User: Which surface of this Vibrio parahaemolyticus helix-turn-helix transcriptional regulator does the nanobody cover?

Target: MELSKPTKLLATGKVLELLGVSRSSLDKLGQDGKFPKPLRVVKNRNSWPDSEVRMMILVFSSDASDDVIKSKVKEIEEARKGLI

Starting nanobody: QVQLVETGGGLVQTGGSLRLSCKASGRTSSIVVSGWFRQAPGKERDFVAKILKKLGIITYADSVKGRFTISRDNASNMVYLLMNNLKPEDTAVYYCAADVSPLTLNLTLENVDYWGQGTQVTVSS

Structure prediction before any mutation:
């Protein structure tokens, strides 16, 4: 599903806009393992690859169970290690 | 391919309550977010509330927080708006809205895919 495009990092505000949720809701999704943890390229600045956010929007638009959602998040976070 | 029909509007006194219902039919499995907008006389159509279908996360406009409650019954494809402590400024045509696009979960005037016909709510002094 991931597009072959240069990686773009999204700040928290843009992620909130795309998901249509509050900061506290995003934090809870992360706490519940339902959204990838941010990258910290700059100290105290959270970011997410736009491809990961788009993938999660597709997953949240599907019939995926909570277990499938959590498994996708782990897959995304593991894939980050392979790209270093 | 999705039809939305609102019911439950009417005339009510200040401080009263109404419950609006929105029945979705057709390809309802494609809906990703549902919500309510309203249009007061002489004003633009404004956001009221939304609920994400999968995540169940709810957002309200500041003007209705604590007074209005949105809910969804997936089994019946119903979305409700319970409106308590109604004020004259709540007078408007209320529209059910749905988005089926997987590009964003944010419900805005620009990305609503389907609208209902609207139901009039009139709050008298």
């Amino acid at each position: 599903m991931e597009l072959s495009k240069p990686t773009k990092l999204l700040a928290t505000g843009k992620v909130l806009e795309l998901l249509g949720v509050s900061r506290s809701s995003l934090d809870k999704l992360g706490q519940d393992g339902k959204f990838p943890k941010p990258l910290r390229v700059v100290k105290n600045r959270n970011s997410w690859p736009d491809s990961e956010v788009r993938m999660m929007i597709l997953v949240f638009s599907s019939d995926a169970s909570d277990d499938v959602i959590k498994s996708k998040v782990k897959e995304i976070e593991e894939a980050r290690k392979g790209l270093i | 391919q999705v039809q939305l029909v609102e019911t439950g509007g009417g005339l009510v006194q200040t401080g009263g309550s109404l419950r609006l219902s929105c029945k979705a039919s057709g390809r309802t499995s494609s809906i990703v977010v549902s919500g309510w907008f309203r249009q007061a006389p002489g004003k633009e159509r404004d956001f009221v509330a939304k609920i994400l279908k999968k995540l169940g996360i709810i957002t309200y406009a500041d003007s209705v927080k604590g007074r209005f409650t949105i809910s969804r019954d997936n089994a019946s494809n119903m979305v409700y708006l319970l409106m308590n402590n109604l004020k004259p400024e709540d007078t408007a045509v209320y529209y059910c809205a749905a988005d089926v696009s997987p590009l964003t979960l944010n419900l805005t005037l620009e990305n609503v895919d389907y609208w209902g016909q609207g139901t009039q709510v009139t709050v008298s002094s």

Advisor: It covers a largely hydrophobic helical patch, including target L18, L19, L29, I57 and F60, and the loops around G20 and A64. Every structure and binding outcome here is computed rather than measured. Numbering is sequential along each chain, without antibody conventions, and mutations always belong to the binder.

User: Are T104S, L105M and N106R, in CDR3, likely to reinforce the interaction?

Advisor: No, likely badly undermined. Originally, T104 and N106 hydrogen-bond to the backbone of target L18 and E17, while L105 bonds backbone-to-backbone with L18 and nestles against target L19, I57 and F60. The variant has no reliable placement, so the start remains the working design.

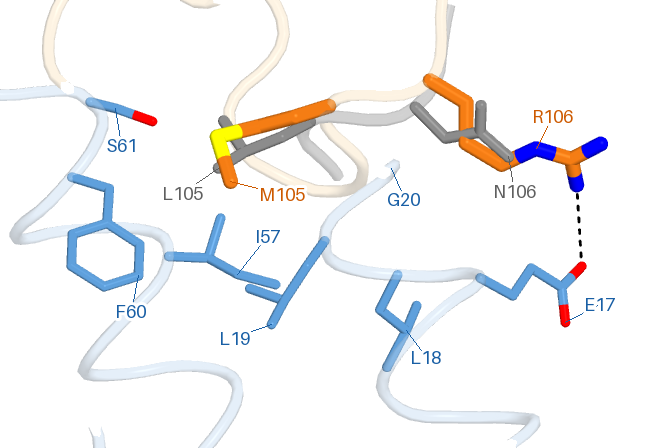
L105M and N106R near target E17–G20, with old side chains gray, new ones orange and target residues blue. Each close-up shows one of several predicted models, with close polar atoms joined by dashes; the discussion ignores those that don't recur across predictions.

User: Are V32T in CDR1 and D113A in CDR3 harmful or helpful?

Advisor: Helpful, by prediction, and both carry forward. Threonine, similar in shape to valine, still rests against target S61. Position 113 has no lasting target contact either way, and binder P102 loosens from target L58. These contacts don't explain the gain.

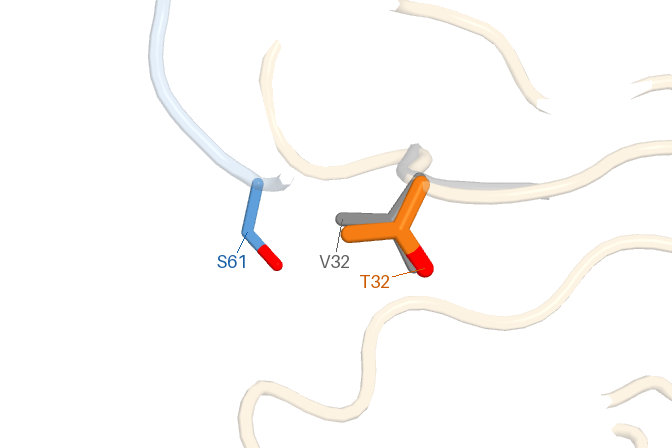
V32T beside target S61.

User: Any binding benefit from K54T and L55A in CDR2, with L103F?

Advisor: None, a large predicted liability. Alanine loses leucine's hydrophobic contact with target L29 and F60, plausibly the main cost. T54 hydrogen-bonds to the backbone of target F60 and S62 instead of A64, while F103 remains peripheral. Binder I57 shifts from target V21 and S25 toward F60.

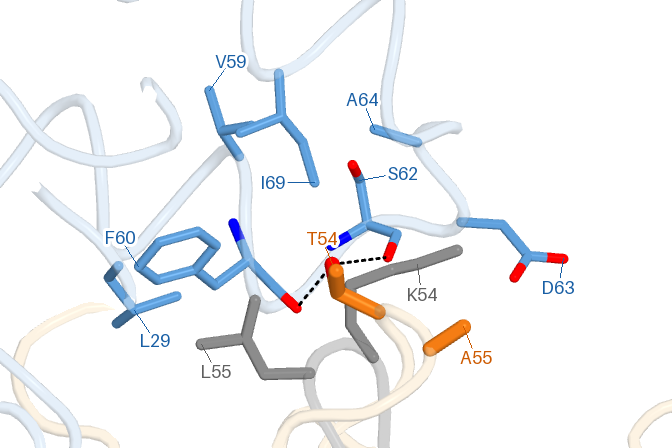
K54T and L55A near target L29, F60 and A64.

User: Are I57E, L103D and L105Y likely to strengthen the interaction?

Advisor: No, likely much weakened. Binder I57, in CDR2, normally lies against target V21, S25 and L29. The variant cannot be placed confidently, perhaps because it brings charges to greasy surfaces and a bulky ring to position 105.

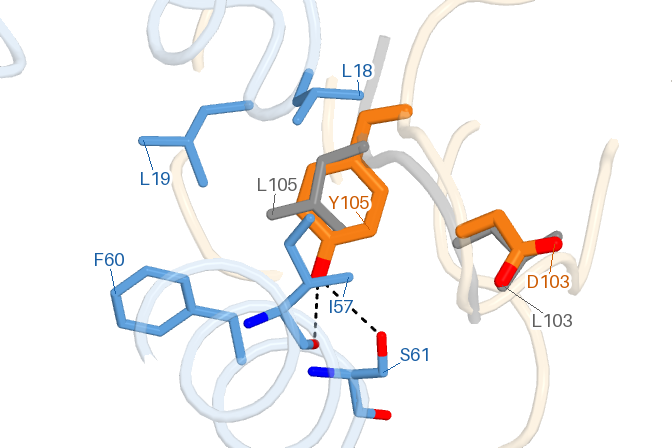
L105Y and L103D near target L18, I57 and F60.

User: Do L103I, L105F and N106R hurt or help?

Advisor: They apparently hurt the predicted binding greatly, leaving no dependable pose. Phenylalanine keeps position 105 hydrophobic, but may fit poorly against target L19, I57 and F60. Arginine could also disrupt the bond to target E17.

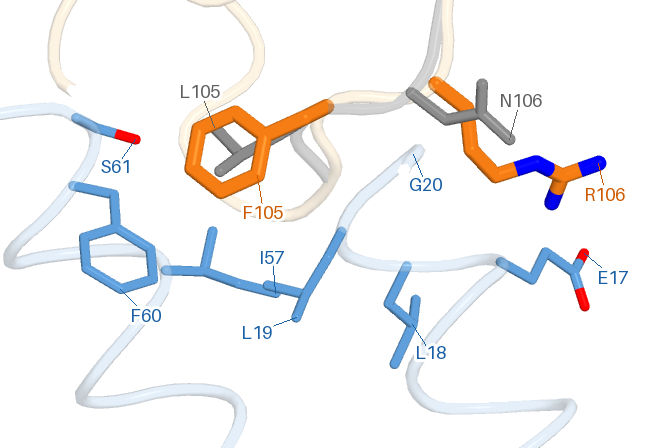
L105F and N106R near target E17 and F60, overlaid on the earlier pose.

User: Any benefit from K50T in CDR2 with L103I?

Advisor: None, a heavy predicted loss. K50 lies against target G20 and hydrogen-bonds to its backbone, which shorter threonine may not reach. The variant's position is uncertain, and L103I could equally be responsible.

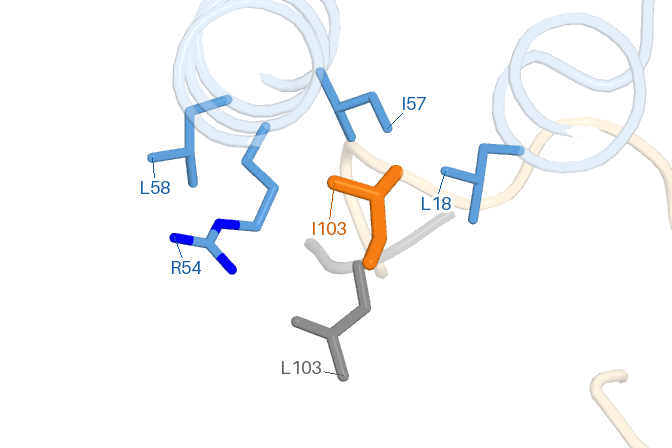
L103I near target L18 and I57, overlaid on the earlier pose.

User: Should I57Y, T104K and L105N reinforce binding?

Advisor: No, it is likely severely undermined, with no trustworthy pose. Asparagine puts a polar group where leucine meets hydrophobic target L19, I57 and F60. Lysine replaces the threonine bonded to target L18, and tyrosine may crowd target V21 and L29.

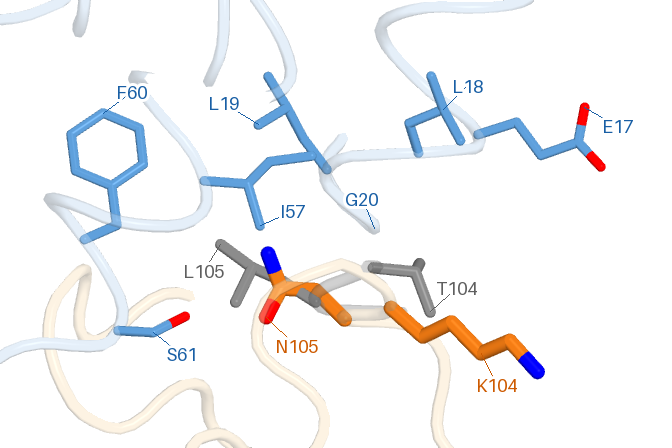
L105N and T104K near target L18, L19 and F60.

User: Are S101Q and P102R, in CDR3, harmful or helpful?

Advisor: Neither, as modelled. Q101 only grazes target S61, as serine does. R102 makes fuller contact with target L58 and S61, and T104 settles against target L18, yet without a clear gain. The working design stays.

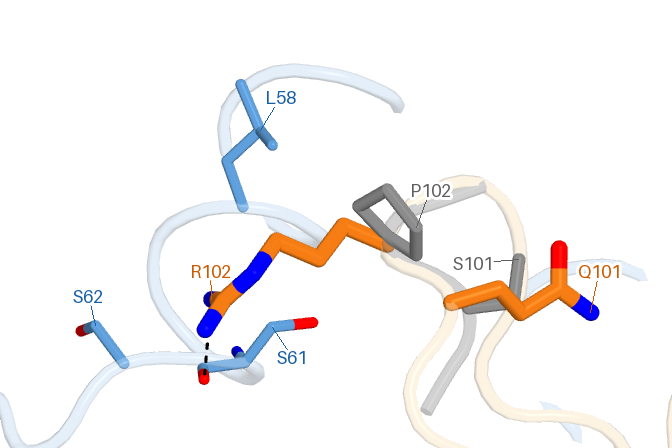
P102R and S101Q near target L58 and S61.

User: Anything gained from L52T in CDR2 with L103I?

Advisor: No, a major predicted liability, with no convincing placement. L52 only brushes target L19 and V21, and L103 target L18 and I57, so lost contacts explain little. Branching near the backbone might disturb the loops.

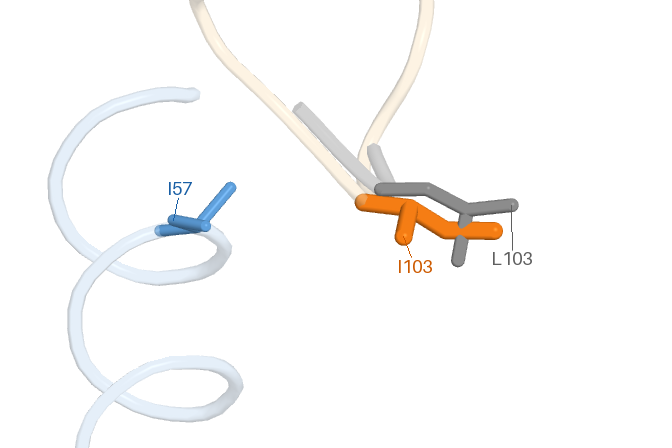
L103I beside target I57.

User: Are P102A, N106G and A113N likely to tighten binding?

Advisor: No, likely much looser. Glycine loses asparagine's hydrogen bond to target E17 and its close fit against G20, a plausible cause. A102 stays marginal, N113 makes no steady contact, and binder I57 slips off target L29.

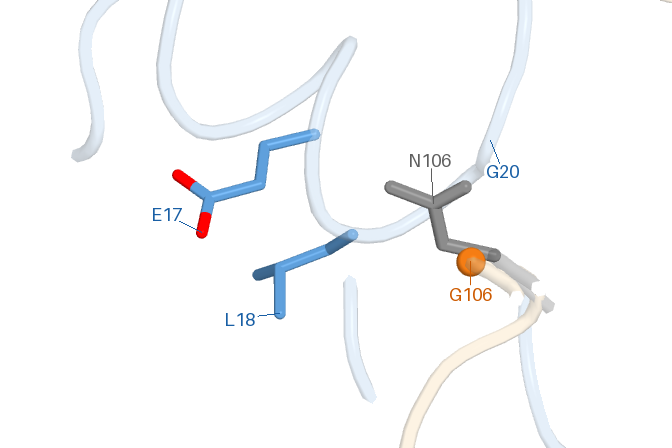
N106G near target E17, L18 and G20.

User: Are T32R, L55G and N106G helpful or harmful?

Advisor: Very harmful, predictions suggest, and the pose is unresolved. The glycines remove side chains that meet target L29 and F60 on one side and E17 and G20 on the other. Arginine may also be too large beside target S61.

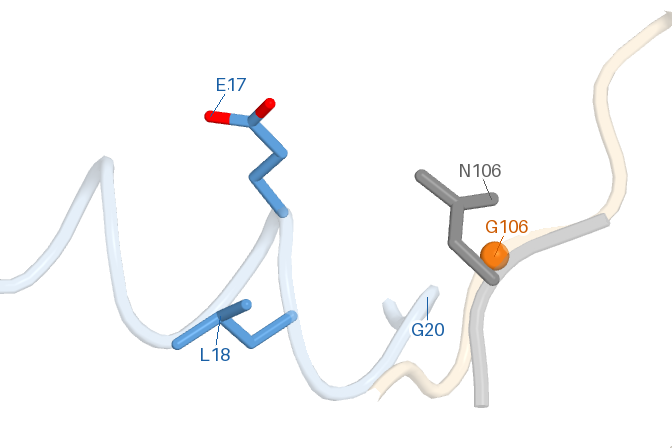
N106G near target E17 and G20, overlaid on the earlier pose.

User: Any binding benefit from L52F, T104V and L105A?

Advisor: None, a steep predicted drop without a reliable pose. Valine lacks threonine's hydroxyl for bonding to target L18, and alanine offers little to target L19, I57 and F60. Phenylalanine meanwhile adds bulk near target V21.

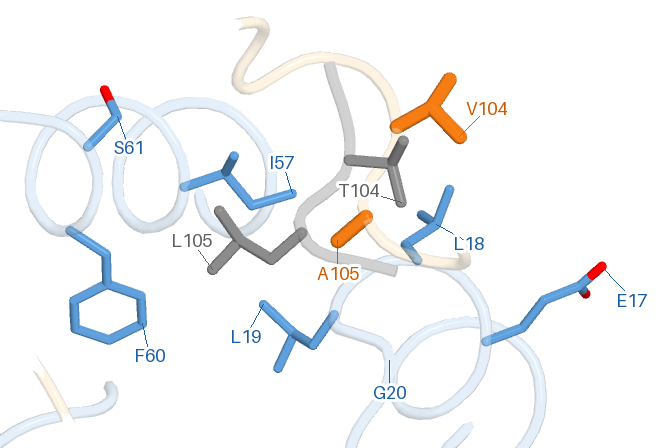
L105A and T104V near target L18, I57 and F60.

User: Are S101I, P102S and L103Y likely to reinforce the interaction?

Advisor: Yes, likely reinforced, and all join the working design. I101 now rests against target S61 and Y103 against target L18, where their predecessors only skim. T104 also closes against L18, while S102 remains peripheral. Fuller coverage by larger side chains may explain the gain, though no mutation is isolated.

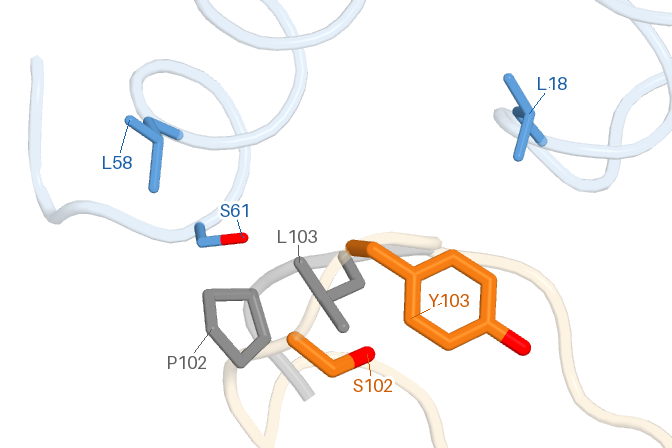
L103Y and P102S near target L18, L58 and S61.

User: Are L52Q and D99L, the latter in CDR3, harmful or helpful?

Advisor: Helpful, in the model, and both are kept. Glutamine's amide turns a glancing contact into a hydrogen bond with the backbone of target L19, although binder K50 lets go of target G20. Position 99 has no steady target contact before or after, but could contribute indirectly.

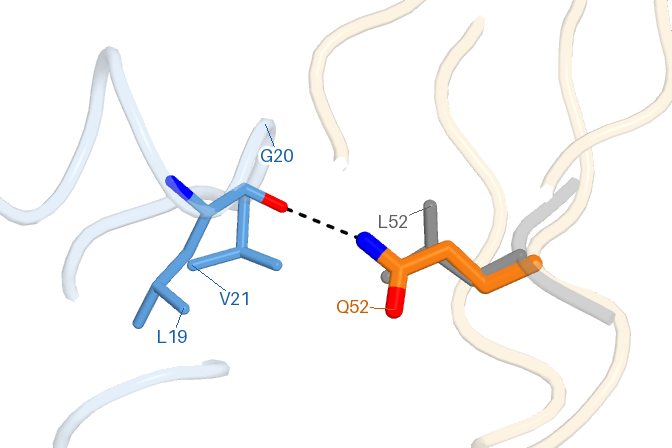
L52Q beside target L19, G20 and V21.

User: Any advantage from Y103F, L105I and N106M?

Advisor: None, a large predicted liability, with the placement uncertain. Methionine lacks asparagine's amide for bonding to target E17, phenylalanine drops a hydroxyl near target L18, and isoleucine reshapes the contact with target L19, I57 and F60. Any could matter.

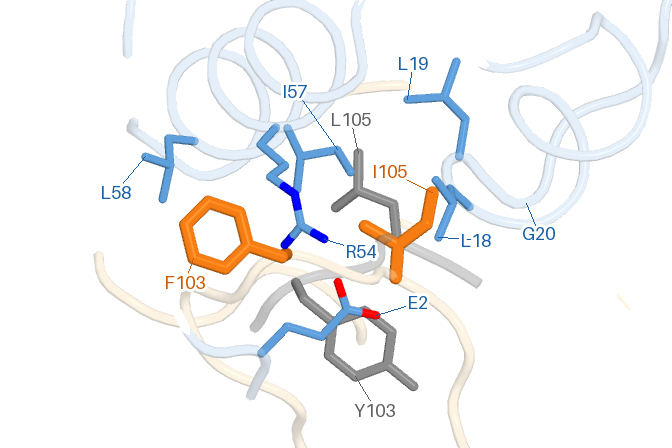
L105I and Y103F near target L18, L19 and I57.

User: Are L55F, L105W and N106L likely to strengthen binding?

Advisor: No, likely greatly weakened, with no credible pose. Both original leucines touch target F60, where larger rings may not fit. Leucine at 106 resembles asparagine in size but lacks its hydrogen-bonding group.

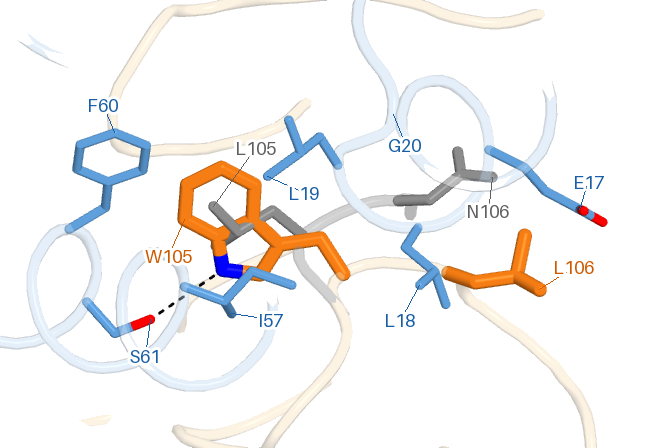
L105W and N106L near target E17, L19 and F60.

User: Do I101M and T104S help or hurt?

Advisor: They hurt predicted binding. M101 still meets target S61, and S104 keeps the hydrogen bond to target L18. The contacts don't explain the decline, though the original branched side chains may steady the loop.

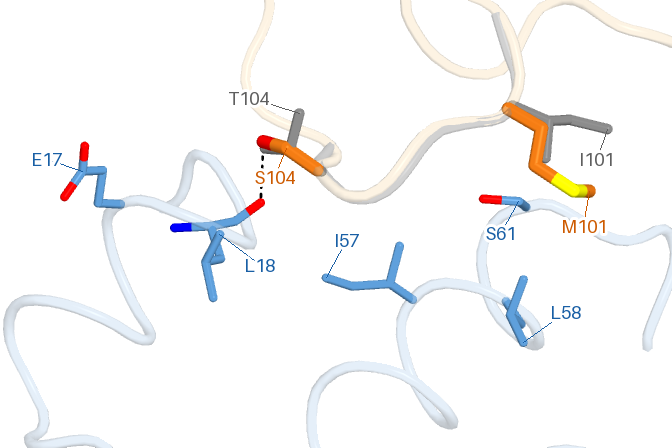
T104S and I101M near target L18 and S61.

User: Any benefit from I57P and S102D?

Advisor: None, a severe predicted loss with no settled pose. Proline constrains the backbone and replaces the side chain covering target V21, S25 and L29. Aspartate adds charge where serine brushes hydrophobic target I57.

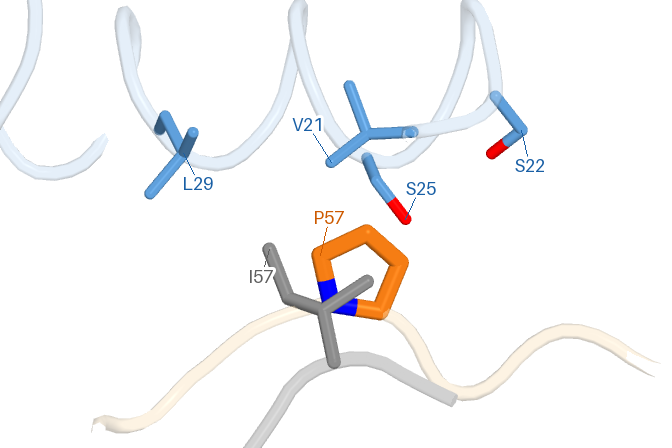
I57P near target V21, S25 and L29, overlaid on the earlier pose.

User: Which design comes out best?

Advisor: The one carrying V32T, L52Q, D99L, S101I, P102S, L103Y and D113A. It is predicted to bind far better than the start, with a confidently modelled interface.

Final nanobody: QVQLVETGGGLVQTGGSLRLSCKASGRTSSITVSGWFRQAPGKERDFVAKIQKKLGIITYADSVKGRFTISRDNASNMVYLLMNNLKPEDTAVYYCAALVISYTLNLTLENVAYWGQGTQVTVSS

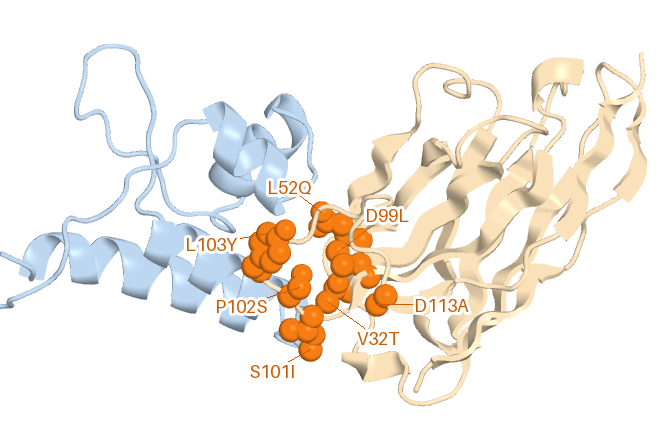
The final complex, target pale blue and binder pale orange, with side chains changed from the start as orange spheres.

User: What does this target want from a binder?

Advisor: The predictions favor medium-sized aliphatic side chains on its hydrophobic patch: binder L105 against target L19, I57 and F60, binder L55 against L29 and F60, and binder I57 against V21, S25 and L29. Around these, they favor hydrogen bonds to the target's backbone: binder Q52 to L19, K54 to A64, T104 to L18 and N106 to E17. At the rim, they favor binder T32 and I101 beside target S61, and Y103 over target L18.

They disfavor shrinking, enlarging or charging the central aliphatic residues, replacing binder N106, or putting isoleucine at 103. Every round changes several residues together, so these preferences remain inferences.